# Designing a nanobody against methylglyoxal synthase

Target, bacterial methylglyoxal synthase: MKILIVTHDEVKPWQVKKLRRLFEPEEIKAVFSSSSSGVSTDIIEDQILQGGAVAFTHPDKDWLGVAVAVLNTAMSGKGMVLAFSGKKIIKITNGVISKH

Starting nanobody, numbered sequentially along the chain: QVQLVESGGGSVQAGGSLRLSCAASGYISSILQMGWFRQAPGKEREGVAALVTSNGRPYYADSVKGRFTVSLDNAKNTVYLQMNSLKPEDTALYYCAALALDRGPDGGEELHYYWGQGTQVTVSA

The two are predicted to dock like this:
Amino acid sequence: MKILIVTHDEVKPWQVKKLRRLFEPEEIKAVFSSSSSGVSTDIIEDQILQGGAVAFTHPDKDWLGVAVAVLNTAMSGKGMVLAFSGKKIIKITNGVISKH
Amino acid sequence: QVQLVESGGGSVQAGGSLRLSCAASGYISSILQMGWFRQAPGKEREGVAALVTSNGRPYYADSVKGRFTVSLDNAKNTVYLQMNSLKPEDTALYYCAALALDRGPDGGEELHYYWGQGTQVTVSA
Repeated sequence: MKILIVTHDEVKPWQVKKLRRLFEPEEIKAVFSSSSSGVSTDIIEDQILQGGAVAFTHPDKDWLGVAVAVLNTAMSGKGMVLAFSGKKIIKITNGVISKH
Repeated sequence: QVQLVESGGGSVQAGGSLRLSCAASGYISSILQMGWFRQAPGKEREGVAALVTSNGRPYYADSVKGRFTVSLDNAKNTVYLQMNSLKPEDTALYYCAALALDRGPDGGEELHYYWGQGTQVTVSA
């Protein structure tokens, strides 16, 4: 599975390490979310529809992006949404929330 | 807290139409998206149609595109599902669902799904 990190600042090494440990992804990439326009919802949609994951480092600053990502997992049955909450990762798929 | 009340289910013949309604009440300002899921006997619950409440953008499962339309009446806080050209495989229990930001146990905001009771749609051949 491929992971796309949506972040507002530099992705921290521990975040990458935790994602690698928990999910053993094929690839990790990052995109920046601007405070004025967020992140393109098309980028989020494409990642989910390809069966990848979208990981939000600051879900509280990207609620529209989170909502779009969750909707696309539910409508397609593909992909997953990850959200950092302190040192934990919240996984959201198809209306089910789990912590890791 | 958010409460969801569905209505409009029933039985129709293939090719028919139904309109489902889901009225939201309670802490509705926290709702980010509303939509519809369905579950047929022996199958997993699946998404059908939903929209993002801030901009009204709709999303559809491939199996219903072109036949179903989701819409929102902001004044009534009610989401609708217009189902046209119904097929027997659309037979399921249809749930209204809302994704909302609620106050968590630590006082912070957390994402929560709220679900209606479900309304049965039966499509006969």

Every structure and every effect on binding described here comes from computation, not experiment.

## Step 1: Y59H

Y59H in CDR2 makes the modelled interface deteriorate sharply. The binder's Tyr59 hydrogen-bonds to target Glu45 and lies against Val68, Leu71 and Asn72. With histidine, the model finds no reliable binding position. The shorter, more polar ring probably cannot both reach the carboxylate and cover the hydrophobic surface. The starting design remains the reference, the best design so far.

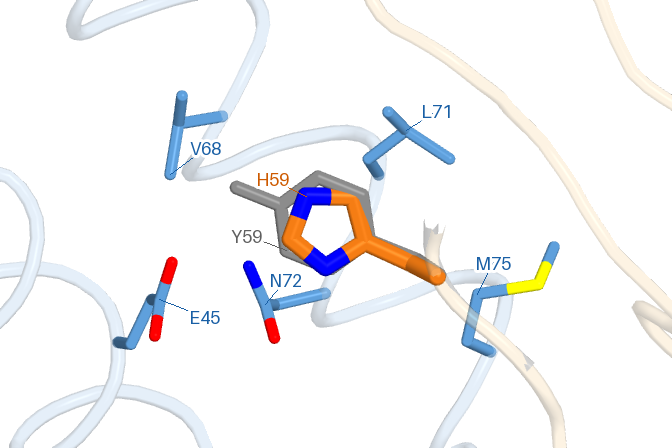
Y59H laid onto the earlier pose near target Glu45, Val68 and Leu71, with the old side chain gray, the new one orange and target residues blue. Throughout, dashed lines are the polar contacts of just the one model drawn; the description keeps to bonds found in a majority of the models.

## Step 2: L99G

L99G in CDR3 is computed to be highly unfavorable. The binder's Leu99 rests against target Val70, whereas the glycine variant cannot be placed with confidence. Glycine removes a hydrophobic side chain and loosens the backbone, and either could matter. The leucine stays.

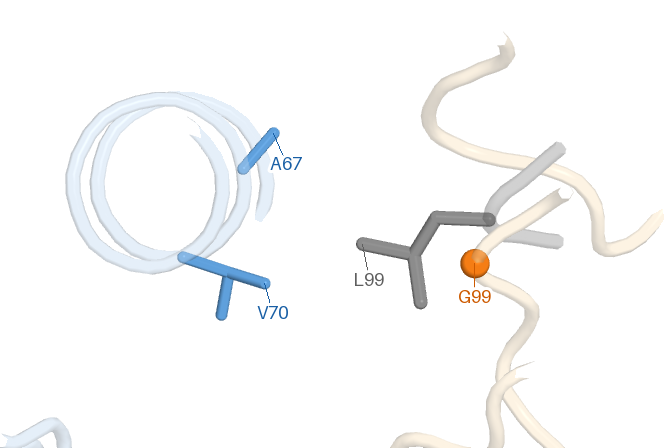
L99G beside target Ala67 and Val70.

## Step 3: Y113K

With Y113K, also in CDR3, the nanobody is expected to be a much weaker binder. Its Tyr113 covers target Val70 and Gly95, and lysine leaves the pose uncertain. A flexible, charged chain is presumably a poor substitute for a broad ring on this uncharged patch, and the reference is unchanged.

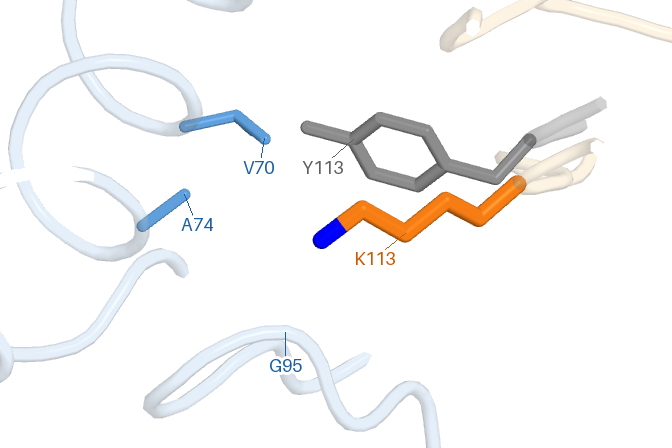
Y113K near target Val70, Ala74 and Gly95.

## Step 4: E109F

The modelled interface improves with E109F in CDR3. The binder's Glu109 has no persistent partner, but phenylalanine settles against target Pro59, Ala83, Phe84, Ser85 and Ile90, and its backbone hydrogen-bonds to Ser85. In the framework, Phe37 gains contact with target Asn94, and Trp115 with target Gly95. The likely benefit is that a ring covers a mostly nonpolar patch that suits a carboxylate poorly. This variant becomes the reference.

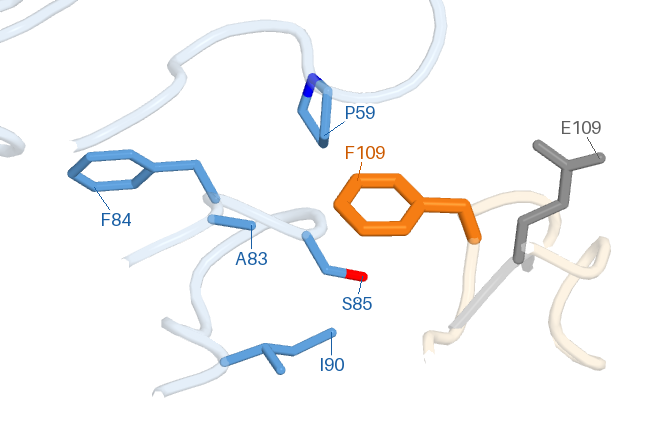
E109F among target Pro59, Phe84, Ser85 and Ile90, with the old binder laid onto the new pose.

## Step 5: L99G and Y113P

Combining L99G and Y113P in CDR3 has a strongly negative predicted effect. In the reference, the binder's Leu99 meets target Val70, and its Tyr113 meets target Val70, Gly95 and Ile97. The variant has no dependable pose. L99G is already damaging alone in step 2, so the proline's share is unknown. Neither is kept.

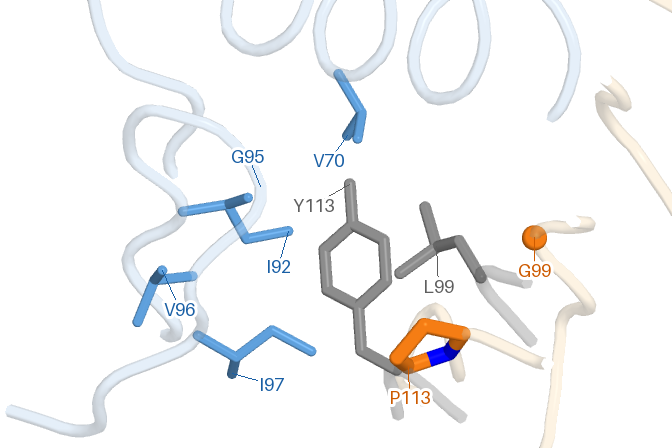
Y113P and L99G, with target Val70, Gly95 and Ile97.

## Step 6: L51F and L111V

The modelled interaction gets weaker with L51F in CDR2 and L111V in CDR3. The binder's Leu51 only grazes target Leu71, and phenylalanine finds no lasting contact. Val111 meets target Ile92 and Ile97 more firmly than leucine does. Elsewhere, however, binder Phe37, Tyr59 and Leu101 lose target Asn94, Val68 and Asp60, respectively. These losses may outweigh the local gain, and the pair is dropped.

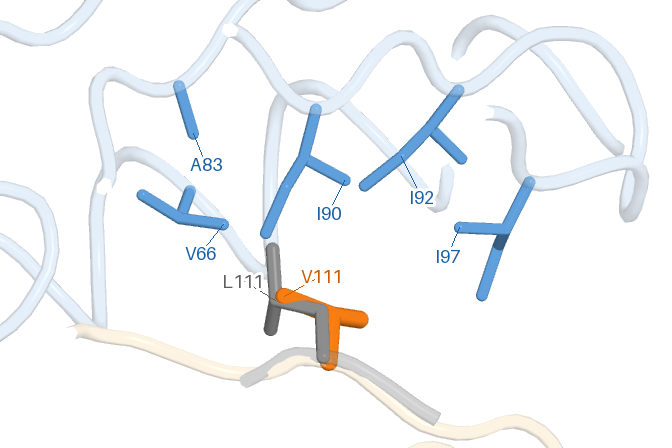
L111V near target Val66, Ile92 and Ile97.

## Step 7: L32Y and Y113W

L32Y in CDR1 with Y113W in CDR3 is computed to be very unfavorable. Binder position 32 touches target Trp63 with either side chain. Trp113 gains a hydrogen bond to the backbone of target Gly95 and keeps Ile97, but gives up Val70. The binder's Phe37 and Trp115 also lose their hold on the target's Asn94–Gly95 loop. The larger ring may displace these neighbors, though the two mutations cannot be separated. The reference stands.

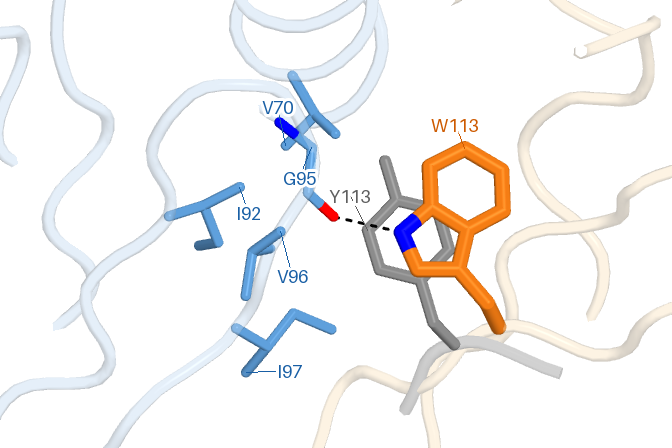
Y113W beside target Val70, Gly95 and Ile97.

## Step 8: V52L and L111Y

V52L in CDR2 and L111Y in CDR3 make the modelled interaction much stronger. Both original side chains merely brush the target. Leu52 now sits against target Ala67 and Leu71, while Tyr111 contacts target Pro59, Val66 and Ile92 and hydrogen-bonds to the Pro59 backbone.

Binder Tyr59 gains target Met75 and binder Leu101 gains target Trp63, although contacts with target Gly95, Leu71 and Val68 lapse elsewhere. Both larger residues plausibly close gaps, so neither gets sole credit. The pair enters the reference.

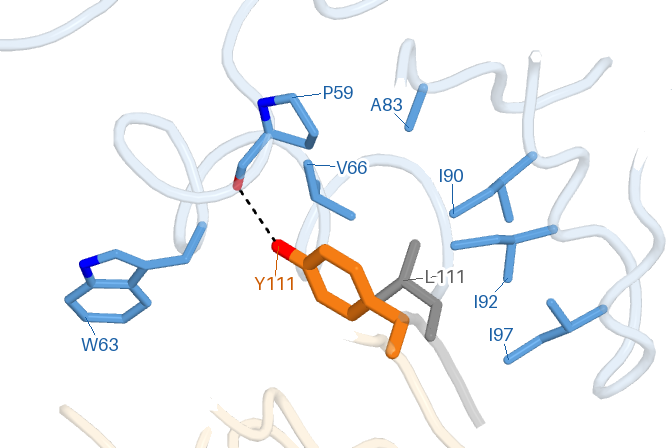
L111Y among target Pro59, Val66 and Ile92.

## Step 9: L52I and Y113L

The modelled interface deteriorates greatly under L52I in CDR2 and Y113L in CDR3. The binder's Ile52 adds target Leu64 and Val68 to the leucine's contacts, but Leu113 loses target Val70 and Ile97, retaining only Gly95. Other contacts shift both ways: binder Arg57 gains a hydrogen bond to target Thr41, for example, while binder Tyr59 loses target Met75. The missing ring at 113 is a plausible cause, though it is not isolated. Both mutations are discarded.

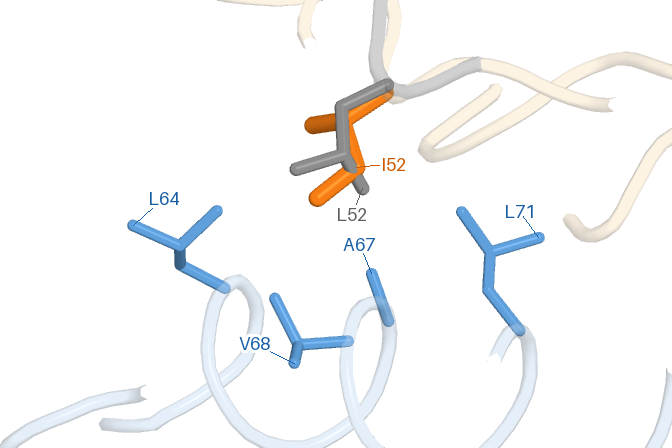
L52I facing target Leu64, Ala67, Val68 and Leu71.

## Step 10: Y59K and Y113L

A much weaker binder is expected from Y59K in CDR2 with Y113L in CDR3. The reference's Tyr59 bonds to target Glu45 and covers Leu71 and Met75, while its Tyr113 spans target Val70, Gly95 and Ile97. Without both rings, no trustworthy pose emerges. Lysine could in principle pair with the glutamate, but that evidently does not rescue this variant. Both tyrosines stay.

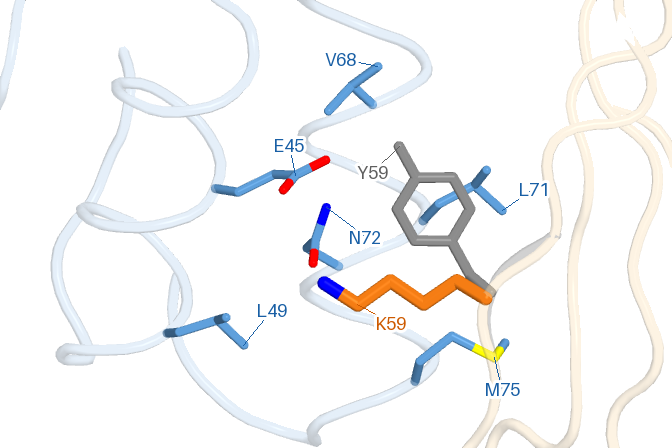
Y59K laid onto the earlier pose, near target Glu45, Leu71 and Met75.

## Step 11: R57H

The predicted effect of R57H in CDR2 is negative. The binder's Arg57 forms a salt bridge with target Glu45, whereas histidine, shorter and mostly uncharged, makes no stable contact. Binder Leu32 and Leu101 also lose target Trp63, and binder Tyr111 loses its hydrogen bond while gaining target Ile90. The salt bridge may therefore help seat the wider interface. Arginine is retained.

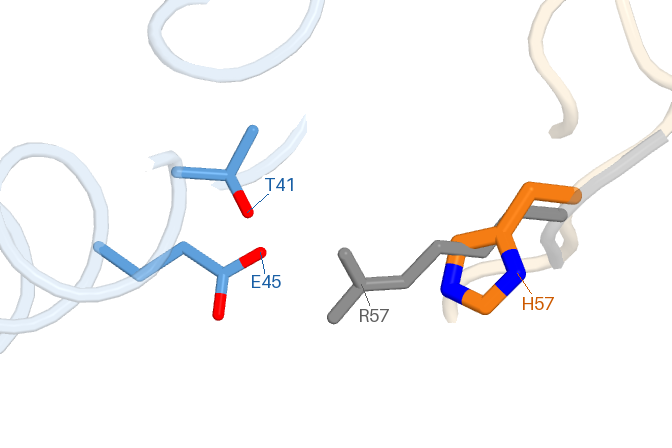
R57H near target Thr41 and Glu45.

## Step 12: E110Y and Y111R

E110Y and Y111R in CDR3 weaken the modelled interaction severely. The binder's Glu110 lies just within reach of target Lys99, and its Tyr111 engages target Pro59, Val66 and Ile92. The variant's placement is uncertain. Removing an acid near a lysine and putting a charge on a hydrophobic patch could both contribute. Neither is carried forward.

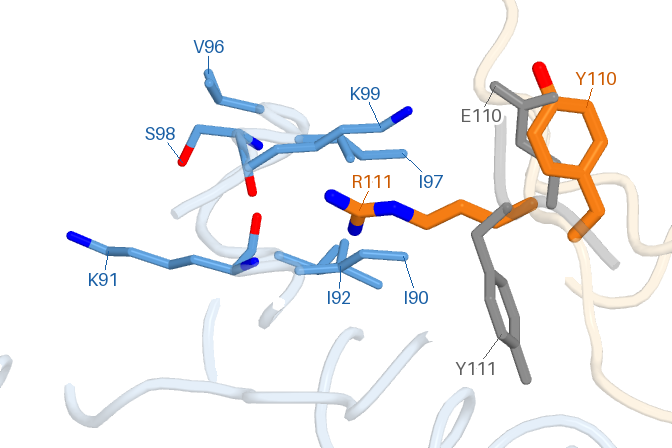
Y111R and E110Y laid onto the earlier pose, near target Ile90, Ile92, Ile97 and Lys99.

## Step 13: Q33A

Q33A in CDR1 is computed to be about neutral. Alanine touches target Leu71 as glutamine does, suggesting that the amide is dispensable. Binder Ala50 gains target Leu71 and binder Leu99 gains target Ala67, while binder Tyr59 loses target Met75. The reference does not change.

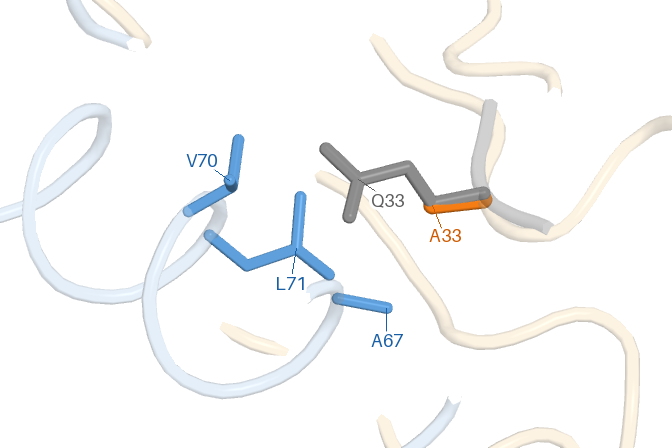
Q33A beside target Ala67, Val70 and Leu71.

## Step 14: A50I and Y111F

With A50I in CDR2 and Y111F in CDR3, the modelled interface deteriorates markedly. The binder's Ile50 presses against target Leu71 and Met75, which alanine only skims. Phe111 keeps the tyrosine's nonpolar contacts and adds target Ile90, but has no hydroxyl to bond to the target's Pro59 backbone. Binder Tyr59 loses target Met75, and binder Leu101 loses target Trp63. Crowding at 50, the missing hydrogen bond, or both may be responsible, and the pair is set aside.

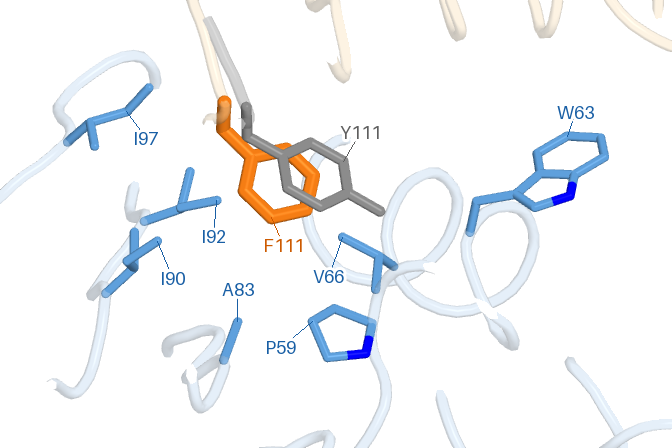
Y111F among target Pro59, Val66, Ile90 and Ile92.

## Step 15: Q33A and E110D

Q33A in CDR1 together with E110D in CDR3 is expected to give a stronger binder. Asp110 forms a salt bridge with target Lys99, which the longer glutamate hardly reaches, perhaps because of its orientation. Ala33 keeps target Leu71, and binder Phe37, Ala50 and Leu99 gain target Gly95, Leu71 and Ala67, respectively. Since Q33A alone is neutral on the same reference, the gain probably comes from E110D, by itself or in cooperation with the alanine. Both join the reference.

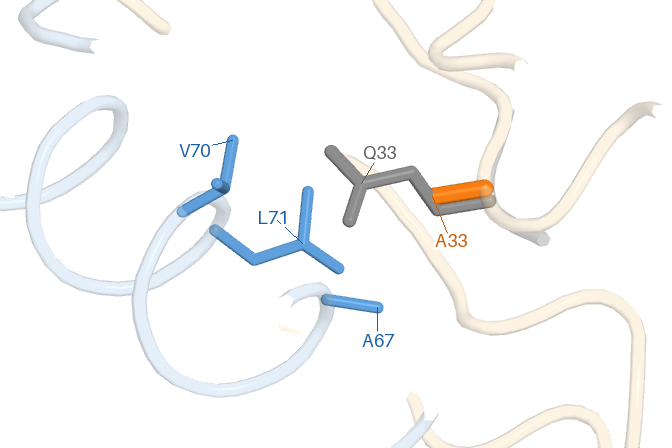
Q33A with target Ala67, Val70 and Leu71.

## Step 16: S54H

S54H in CDR2 leaves the modelled interaction essentially unchanged. The binder's Ser54 touches target Trp63, and histidine reaches Leu64 as well. The contacts do not explain why this brings no benefit. Serine stays.

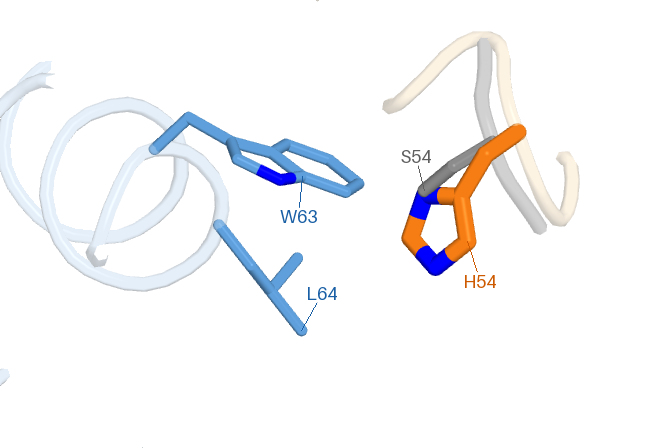
S54H next to target Trp63 and Leu64.

## Step 17: L51K and L52F

L51K and L52F in CDR2 have a large negative predicted effect. The binder's Lys51 loses the leucine's faint contact with target Leu71. Phe52 adds target Leu64 and Val68 to Ala67 and Leu71, but binder Ser54 parts from target Trp63. The ring may push the loop away, or the lysine may disturb its fold. As in step 9, wider contact at 52 does not ensure a better design, and neither mutation is kept.

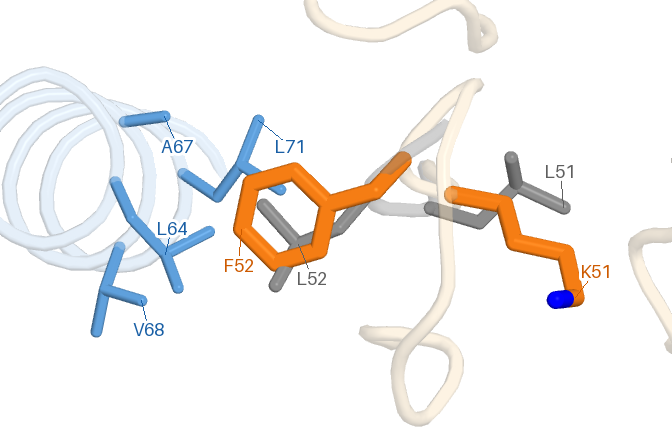
L52F and L51K, with target Leu64, Ala67, Val68 and Leu71.

## Step 18: H112M

The modelled interface holds steady with H112M in CDR3. Histidine and methionine both only brush target Ile97, so this position probably contributes little directly. The reference keeps histidine.

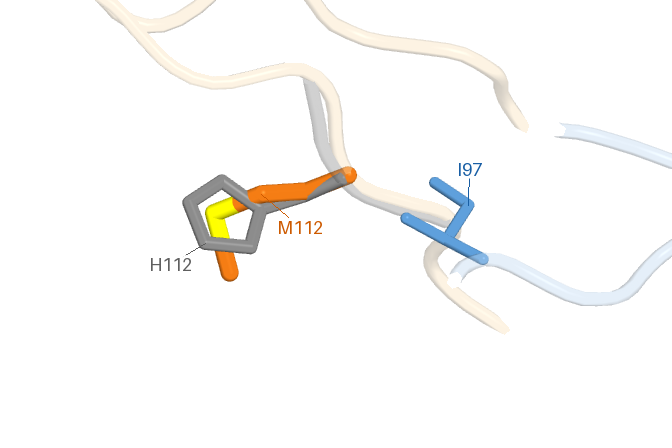
H112M near target Ile97.

## The final design

The best design is the reference from step 15, carrying Q33A, V52L, E109F, E110D and L111Y. Its interface is modelled with confidence, and it is predicted to bind much more strongly than the starting nanobody.

Final sequence: QVQLVESGGGSVQAGGSLRLSCAASGYISSILAMGWFRQAPGKEREGVAALLTSNGRPYYADSVKGRFTVSLDNAKNTVYLQMNSLKPEDTALYYCAALALDRGPDGGFDYHYYWGQGTQVTVSA

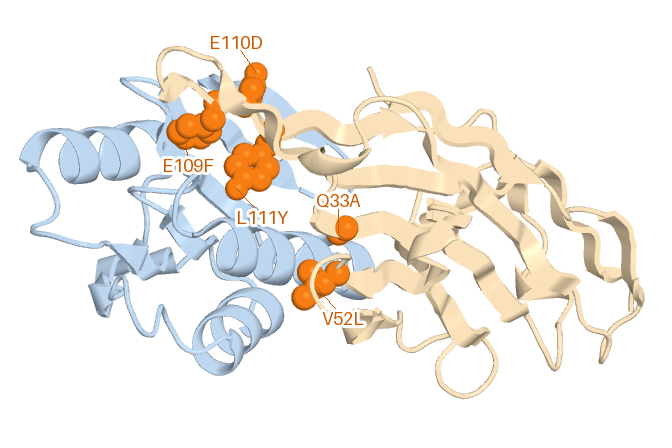
The whole final complex, with the target pale blue, the binder pale orange and side chains that differ from the start as orange spheres.

## What this target wants from a binder

The predictions favor nonpolar cover for the target helix running from Trp63 to Met75. Binder Leu52 and Leu99 supply it, along with Leu32 and Phe37, while alanine suffices at 33 and 50. Binder Tyr59 adds a ring against this helix and a hydrogen bond to target Glu45.

In CDR3, they favor three aromatic residues: Phe109 against target Pro59 and Ser85, Tyr111 against target Val66 and Ile92 with a hydrogen bond to the Pro59 backbone, and Tyr113 over target Gly95 and Ile97. They also favor two complementary charges, binder Arg57 for target Glu45 and binder Asp110 for target Lys99.

The clearest changes to avoid in the binder are histidine at 57 or 59, glycine at 99 and lysine at 113. Every other replacement of Tyr59, Tyr111 or Tyr113 also scores poorly, as do the changes to Ala50, Leu51 and Leu52, but these appear only in pairs, so individual blame is uncertain. The substitutions tried at 54 and 112 make little difference. Throughout, the predictions favor new contacts that leave the existing salt bridges, hydrogen bonds and aromatic cover in place.